# Nanobody variants against a bacterial isochorismatase family protein

Target, a bacterial isochorismatase family protein: MSNKKALIVVDMQNDYLWNRRKKMFSYNTPELVNAVNSLISEFSERGDDVIYVGQVFPNIITNKWFIGFSIKGTSGAEIYPDVDIVSDNYFEKNLPNSFTLRSFKSFVTTKEYSEITVCGLDLCGCVGATAKGAIKTGMAVKLSEAATGCRFGKEKANRMKKDLISLGVKIIK

Starting nanobody, numbered sequentially along its chain: QLQLVESGGGLVQAGGSMRLSCAASRNIVNFTMGWHRQAPGKQRELVAKIGLGTITYADSVKGRFTISRDNTKNTVYLQMNSLKVEDTAVYYCAAREFGGFTYYWGQGTQVTVSS

Structure prediction before any mutation:
Amino acid sequence: MSNKKALIVVDMQNDYLWNRRKKMFSYNTPELVNAVNSLISEFSERGDDVIYVGQVFPNIITNKWFIGFSIKGTSGAEIYPDVDIVSDNYFEKNLPNSFTLRSFKSFVTTKEYSEITVCGLDLCGCVGATAKGAIKTGMAVKLSEAATGCRFGKEKANRMKKDLISLGVKIIK
Amino acid sequence: QLQLVESGGGLVQAGGSMRLSCAASRNIVNFTMGWHRQAPGKQRELVAKIGLGTITYADSVKGRFTISRDNTKNTVYLQMNSLKVEDTAVYYCAAREFGGFTYYWGQGTQVTVSS
Repeated sequence: MSNKKALIVVDMQNDYLWNRRKKMFSYNTPELVNAVNSLISEFSERGDDVIYVGQVFPNIITNKWFIGFSIKGTSGAEIYPDVDIVSDNYFEKNLPNSFTLRSFKSFVTTKEYSEITVCGLDLCGCVGATAKGAIKTGMAVKLSEAATGCRFGKEKANRMKKDLISLGVKIIK
Repeated sequence: QLQLVESGGGLVQAGGSMRLSCAASRNIVNFTMGWHRQAPGKQRELVAKIGLGTITYADSVKGRFTISRDNTKNTVYLQMNSLKVEDTAVYYCAAREFGGFTYYWGQGTQVTVSS
């Protein structure tokens, strides 16, 4: 059994964070990046793993037309430059739950982490879905509220947090 | 690829100042640039970095060290003031292209702070 822990940094990408992002991505970029970087520094200094996940849709006509962001090969899909990069553990997914990606699931489960912390974007989207996926693997799961953005209202955010708590995810500040 | 060459290291008395320079082989506008250091018997640690719109310092150097960049000269600087014996280390320039996960490293320059 490993005493090692991991931080999963979800979808901290240009299309959600840079100045020219669509208005629907109403995150406070400086505040969120600072909080995520504080966690990255904490895990890195302890010798724990930091793992990055990006939402990347295949570059096909229907995705370009109907989605219009996070398209493979575009700068918008790239990790936001001011996010600290301390490892090359990077995975691209096209579904909200990172654990549906076989390479990511295999990597994480093979490491036998004692605990996983999830952060990034969005609480009511990929972060929440990934935390749910993580708890199903049997690992202890935390979610950092301060390092997680949510573009939805407080009611939806509170409902997601209640769901996560009921599944055994520990919400930390 | 990107090549980085540090200069400006040497011997300095405690309390003194020193400025390190890092010359890049090409344009650094789209790179996060930084300085790391490694003291004997210790792991390499971040000292300072400058990215898109954010400057970050290690707690041990805040208020004493200043990172800056001159994109027209493809050069990054580390101004080190109020130097302590604990600052003795090999200092490395580092660069990472925006959107990438690969770091480019310089050869390092020795900084020795004598009491």

Every structure and every effect on binding described here comes from computational prediction rather than measurement.

## Step 1: G to L at position 99, F to I at position 101

Q: In the binder's CDR3 loop, G99 grazes target E78 and I79, while F101 packs against target Y52, I79, I85, D88 and Y90. What is the net effect on binding when they become L and I, respectively?

A: A large predicted loss, with no reliable placement on the target. Added bulk at 99, the missing ring at 101 or both could be responsible. The starting nanobody remains the working design.

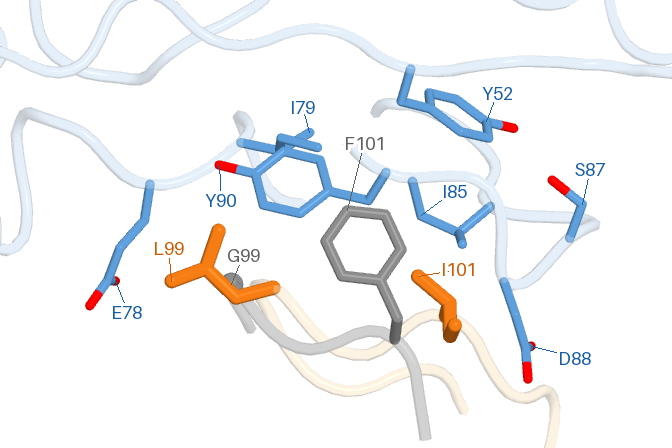
G to L at position 99 and F to I at position 101 (old side chains gray, new orange), with target residues in blue, including Y52, E78, I79, I85 and Y90. Dashes in these pictures mark polar contacts in a single prediction; some don't hold up in repeat predictions, and the text doesn't count them.

## Step 2: G to H at position 100

Q: Binder G100, also in CDR3, only brushes target I85. Does replacing it with H weaken binding?

A: Yes, predicted binding falls, and G100 stays. The variant has no dependable bound structure. Glycine may permit a bend in the loop that histidine makes harder.

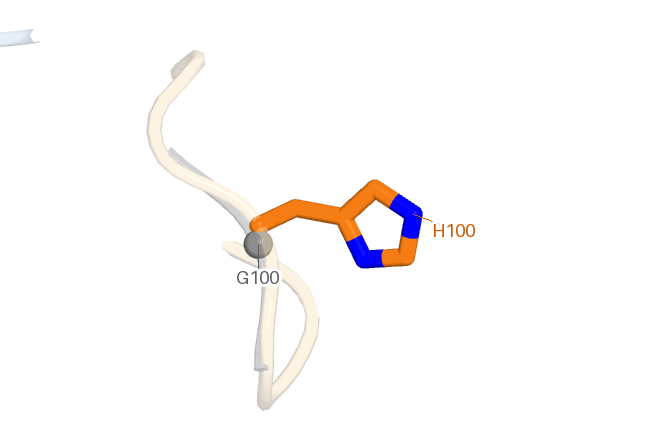
G to H at position 100, with no target residue near enough to draw.

## Step 3: K to H at position 49, L to N at position 52

Q: In CDR2, binder K49 forms a salt bridge with target D84. Binder L52 rests on target Y80 and P81 and has a backbone hydrogen bond to target D82. Which binds more tightly, the variant with H49 and N52 or the working design?

A: The working design, by a wide predicted margin. The variant's position on the target is uncertain. Mostly neutral histidine probably forfeits the salt bridge, and asparagine offers less nonpolar surface, but their effects cannot be separated.

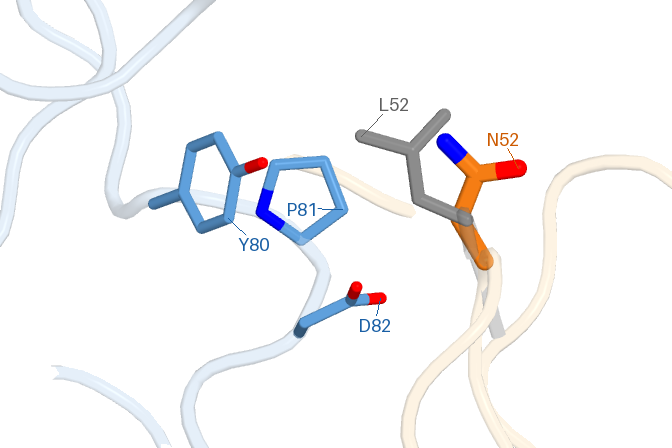
L to N at position 52, beside target Y80, P81 and D82.

## Step 4: G to R at position 99

Q: Binder G99 makes only glancing contact with target E78 and I79. What is the net effect of placing R there?

A: A large loss in modelled binding, so G99 stays. Arginine could in principle pair with target E78, yet no convincing complex emerges. The loop may need glycine's small size or flexibility.

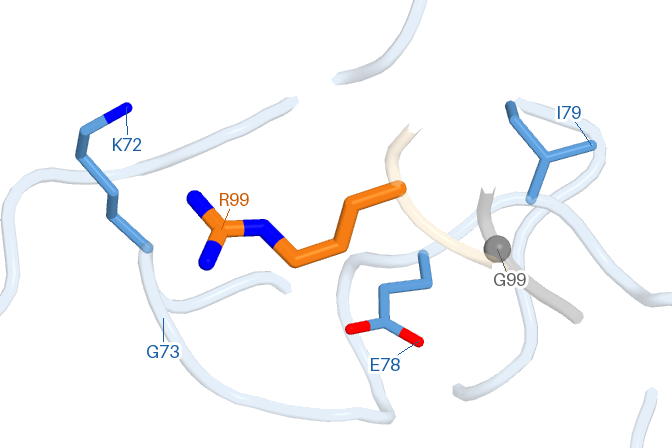
G to R at position 99, with target K72, G73, E78 and I79.

## Step 5: F to T at position 101

Q: Binder F101 lies against target Y52, I79, I85, D88 and Y90. Does replacing it with T weaken binding?

A: Yes, predicted binding drops sharply, and F101 is kept. The new contacts cannot be read reliably, but small, polar threonine probably cannot cover this largely hydrophobic patch as a phenyl ring does.

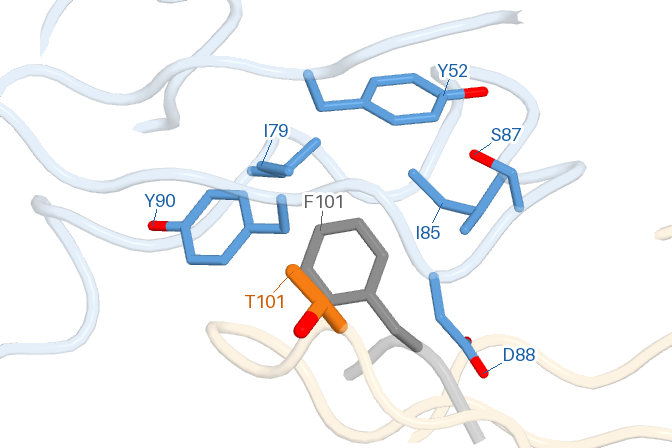
F to T at position 101, among target Y52, I79, I85, S87, D88 and Y90.

## Step 6: L to E at position 52, G to E at position 53

Q: Binder L52 packs against target Y80 and P81, and both it and binder G53 make backbone hydrogen bonds to target D82. Which binds more tightly, the variant with E at both positions or the working design?

A: The working design is predicted to bind far more tightly, and the variant finds no trustworthy placement. Lost leucine packing or two negative charges near target D82 may contribute, though this step isolates neither replacement.

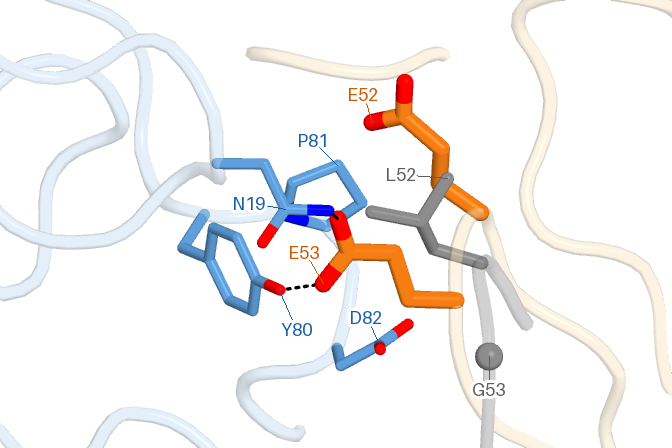
L to E at position 52 and G to E at position 53, near target N19, Y80, P81 and D82.

## Step 7: F to H at position 98

Q: Binder F98, in CDR3, rests against target P81. What is the net effect on binding when it becomes H?

A: A predicted gain, and H98 enters the working design. Histidine packs against the same proline, a good partner for flat rings. The contacts do not explain the improvement.

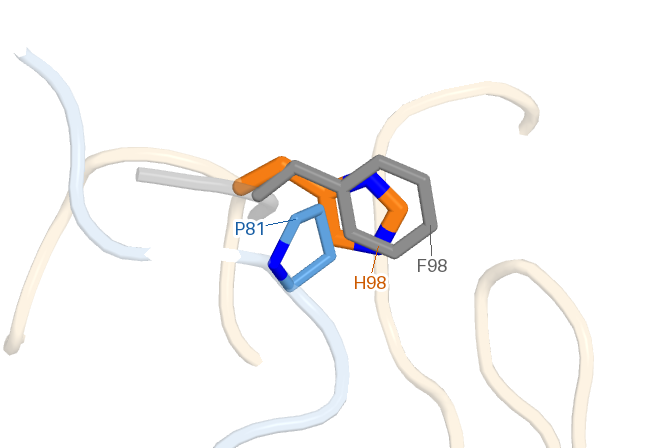
F to H at position 98, next to target P81.

## Step 8: L to E at position 52

Q: Binder L52 leans on target Y80 and P81, with a backbone hydrogen bond to target D82. Does E at this position alone weaken binding?

A: Yes, computed binding is weaker, so L52 stays. Glutamate keeps the backbone bond but loses the packing against both rings, which suggests that they favor a nonpolar neighbor.

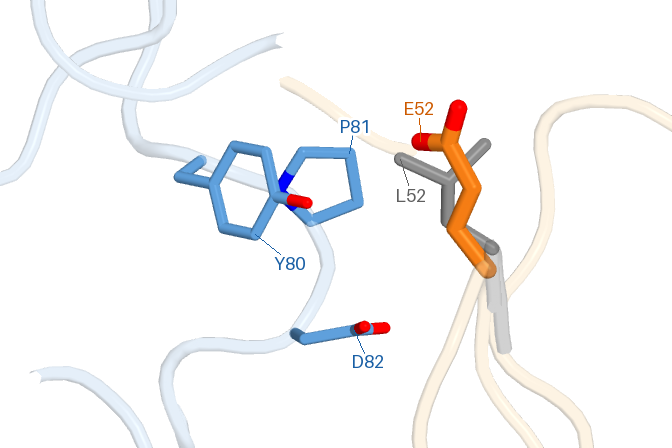
L to E at position 52, with target Y80, P81 and D82.

## Step 9: F to Y at position 101

Q: Binder F101 contacts target Y52, I79, I85, D88 and Y90. Compare the Y101 variant with the working design: which binds more tightly?

A: The working design, and the predicted gap is large. Tyrosine adds only a hydroxyl, yet the complex becomes uncertain. The patch may lack the room or a hydrogen-bond partner for that group.

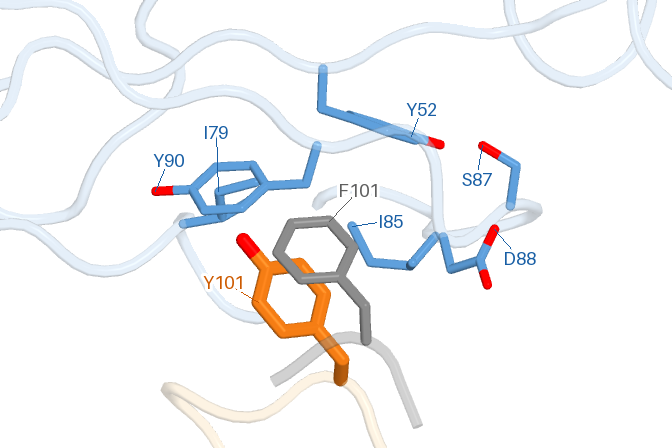
F to Y at position 101, among target Y52, I79, I85, S87, D88 and Y90.

## Step 10: G to E at position 51

Q: Binder G51, in CDR2, scarcely reaches target D82. What is the net effect of replacing it with E?

A: A large predicted loss, so G51 remains. No reliable complex is obtained. A side chain here may crowd the interface or distort CDR2, and repulsion from target D82 could add to the cost.

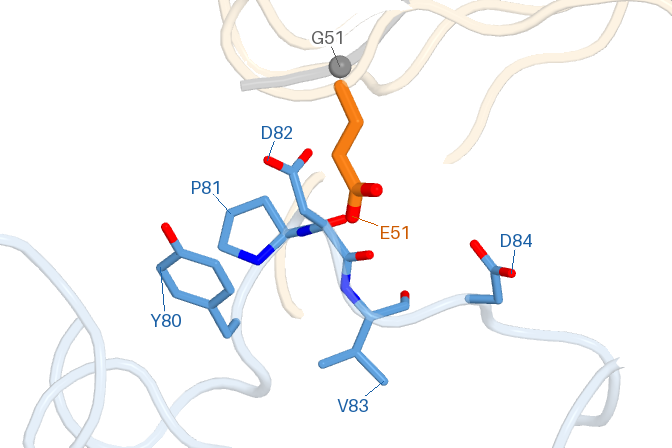
G to E at position 51, laid onto the working design's pose beside target Y80 through D84.

## Step 11: G to K at position 99

Q: Binder G99 lightly touches target E78 and I79. Does K at this position weaken binding?

A: Yes, modelled binding is far weaker, and G99 is retained. The bound arrangement is again unclear. Lysine fares like arginine, suggesting that room or backbone freedom matters more here than a charge complementary to target E78.

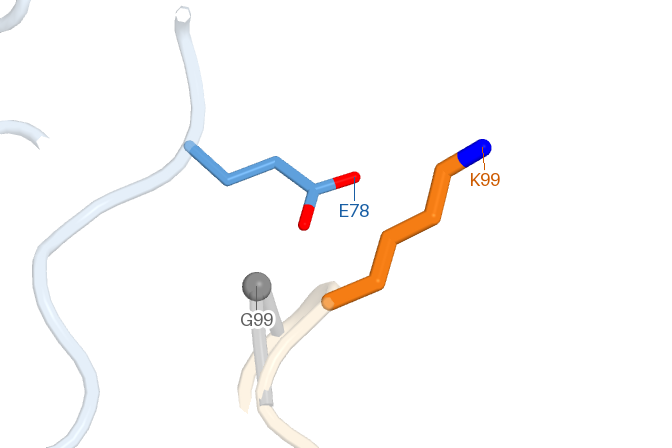
G to K at position 99, near target E78.

## Step 12: G to E at position 53

Q: Binder G53 makes a backbone hydrogen bond to target D82. Which binds more tightly, the variant with E at this position or the working design?

A: The variant, by a large predicted margin, and it becomes the working design, carrying E53 and H98. E53 keeps the backbone bond and adds a hydrogen bond to target N19, while binder T54 gains a backbone hydrogen bond to target D82. These additions probably explain the gain, since a carboxylate suits asparagine's amide. The same replacement belongs to the losing pair in step 6, so a combination can hide a useful change.

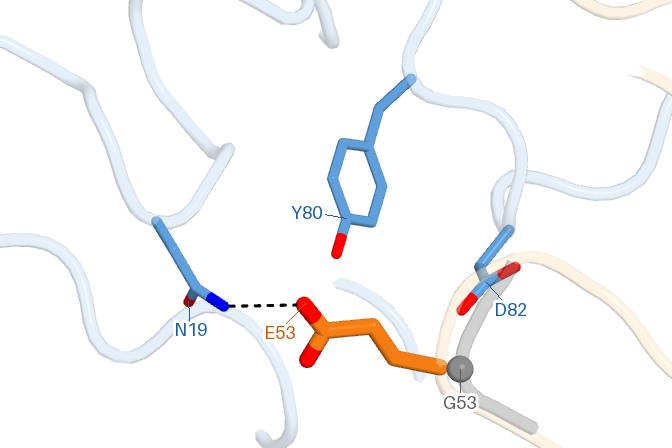
G to E at position 53, with target N19, Y80 and D82.

## Step 13: F to V at position 101, Y to H at position 103

Q: Binder F101 now packs against target Y52, I85, D88 and Y90. Binder Y103, also in CDR3, lies on target I85 and hydrogen-bonds to its backbone. What is the net effect when they become V and H, respectively?

A: A large loss in predicted binding, and neither replacement is kept. The variant cannot be placed with confidence. Both side chains shrink, which may loosen the packing around target I85, but each one's share is unknown.

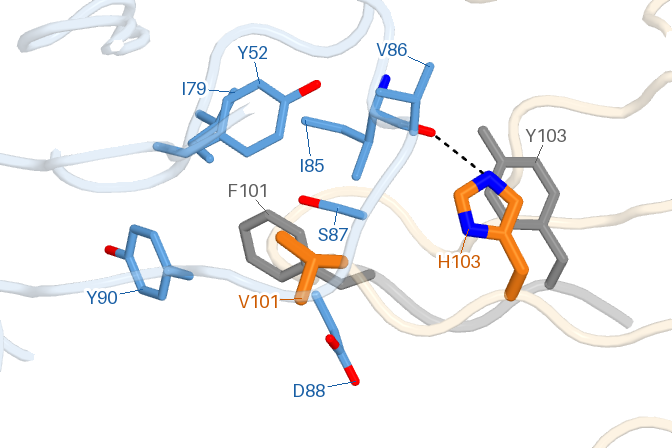
F to V at position 101 and Y to H at position 103, near target residues including Y52, I85, D88 and Y90.

## Step 14: T to V at position 32, H to F at position 98

Q: Binder T32, in CDR1, just skims target P81, while binder H98 packs against it. Does placing V at 32 and restoring F at 98 weaken binding?

A: No, it strengthens predicted binding, and both replacements join the working design. V32 and F98 both pack against target P81. Valine swaps threonine's hydroxyl for a methyl, plausibly suiting the nonpolar proline ring. Step 7 favors H over F in an earlier background, which hints at a role for valine, but neither replacement is tested alone here.

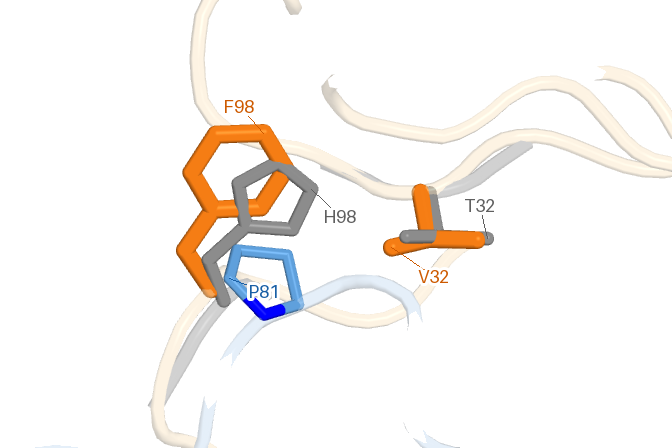
T to V at position 32 and H to F at position 98, around target P81.

## Step 15: G to H at position 51

Q: Binder G51 has only marginal contact with target D82. Compare the H51 variant with the working design: which binds more tightly?

A: The working design is expected to bind far more tightly, so G51 stays. The variant has no well-defined placement. Acidic glutamate and mostly neutral histidine both fare poorly here, pointing to size or backbone shape more than charge.

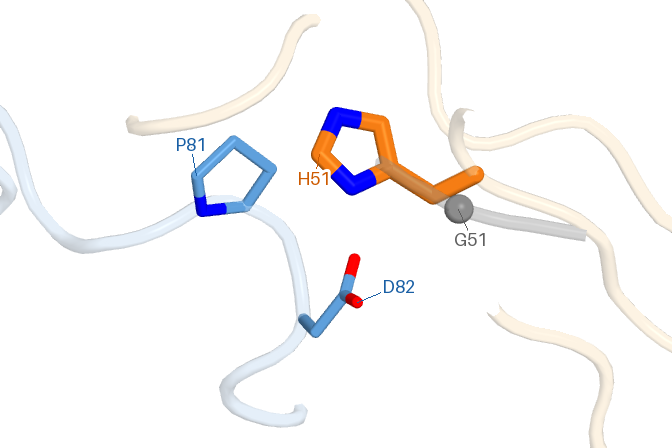
G to H at position 51, laid onto the working design's pose beside target P81 and D82.

## The final design

The best design is the one from step 14. It differs from the start by T to V at position 32 and G to E at position 53, with position 98 back at F. It is predicted to bind far better than the start, through a confidently modelled interface.

Final sequence: QLQLVESGGGLVQAGGSMRLSCAASRNIVNFVMGWHRQAPGKQRELVAKIGLETITYADSVKGRFTISRDNTKNTVYLQMNSLKVEDTAVYYCAAREFGGFTYYWGQGTQVTVSS

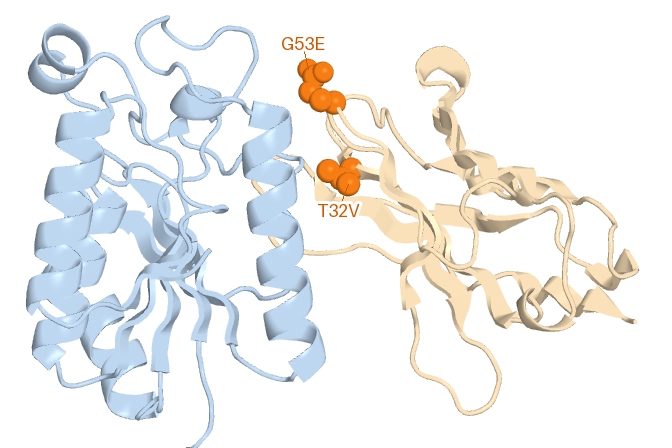
The whole final complex, with the target pale blue, the binder pale orange and the side chains that differ from the start as orange spheres.

## What this target wants from a binder

The predictions favor a binder that grips the target loop from Y80 to D88 and reaches target Y52 and Y90 on the strands. Binder position 101 calls for phenylalanine, since threonine and even tyrosine cost heavily. Binder L52, V32 and F98 supply nonpolar surface around target P81, and histidine also serves at 98.

Among polar contacts, the predictions favor glutamate at binder position 53, reaching target N19, with binder positions 52 to 54 hydrogen-bonded to target D82. Binder K49 pairs with target D84, while binder R96 and Y103 pack against target I85 and bond to the target backbone. None of these last three is varied alone, so their individual importance is uncertain.

The predictions argue against glutamate at binder position 52 and against large side chains in place of binder G51, G99 or G100. These glycines make little contact with the target, but they probably give the loops the room and shape they need.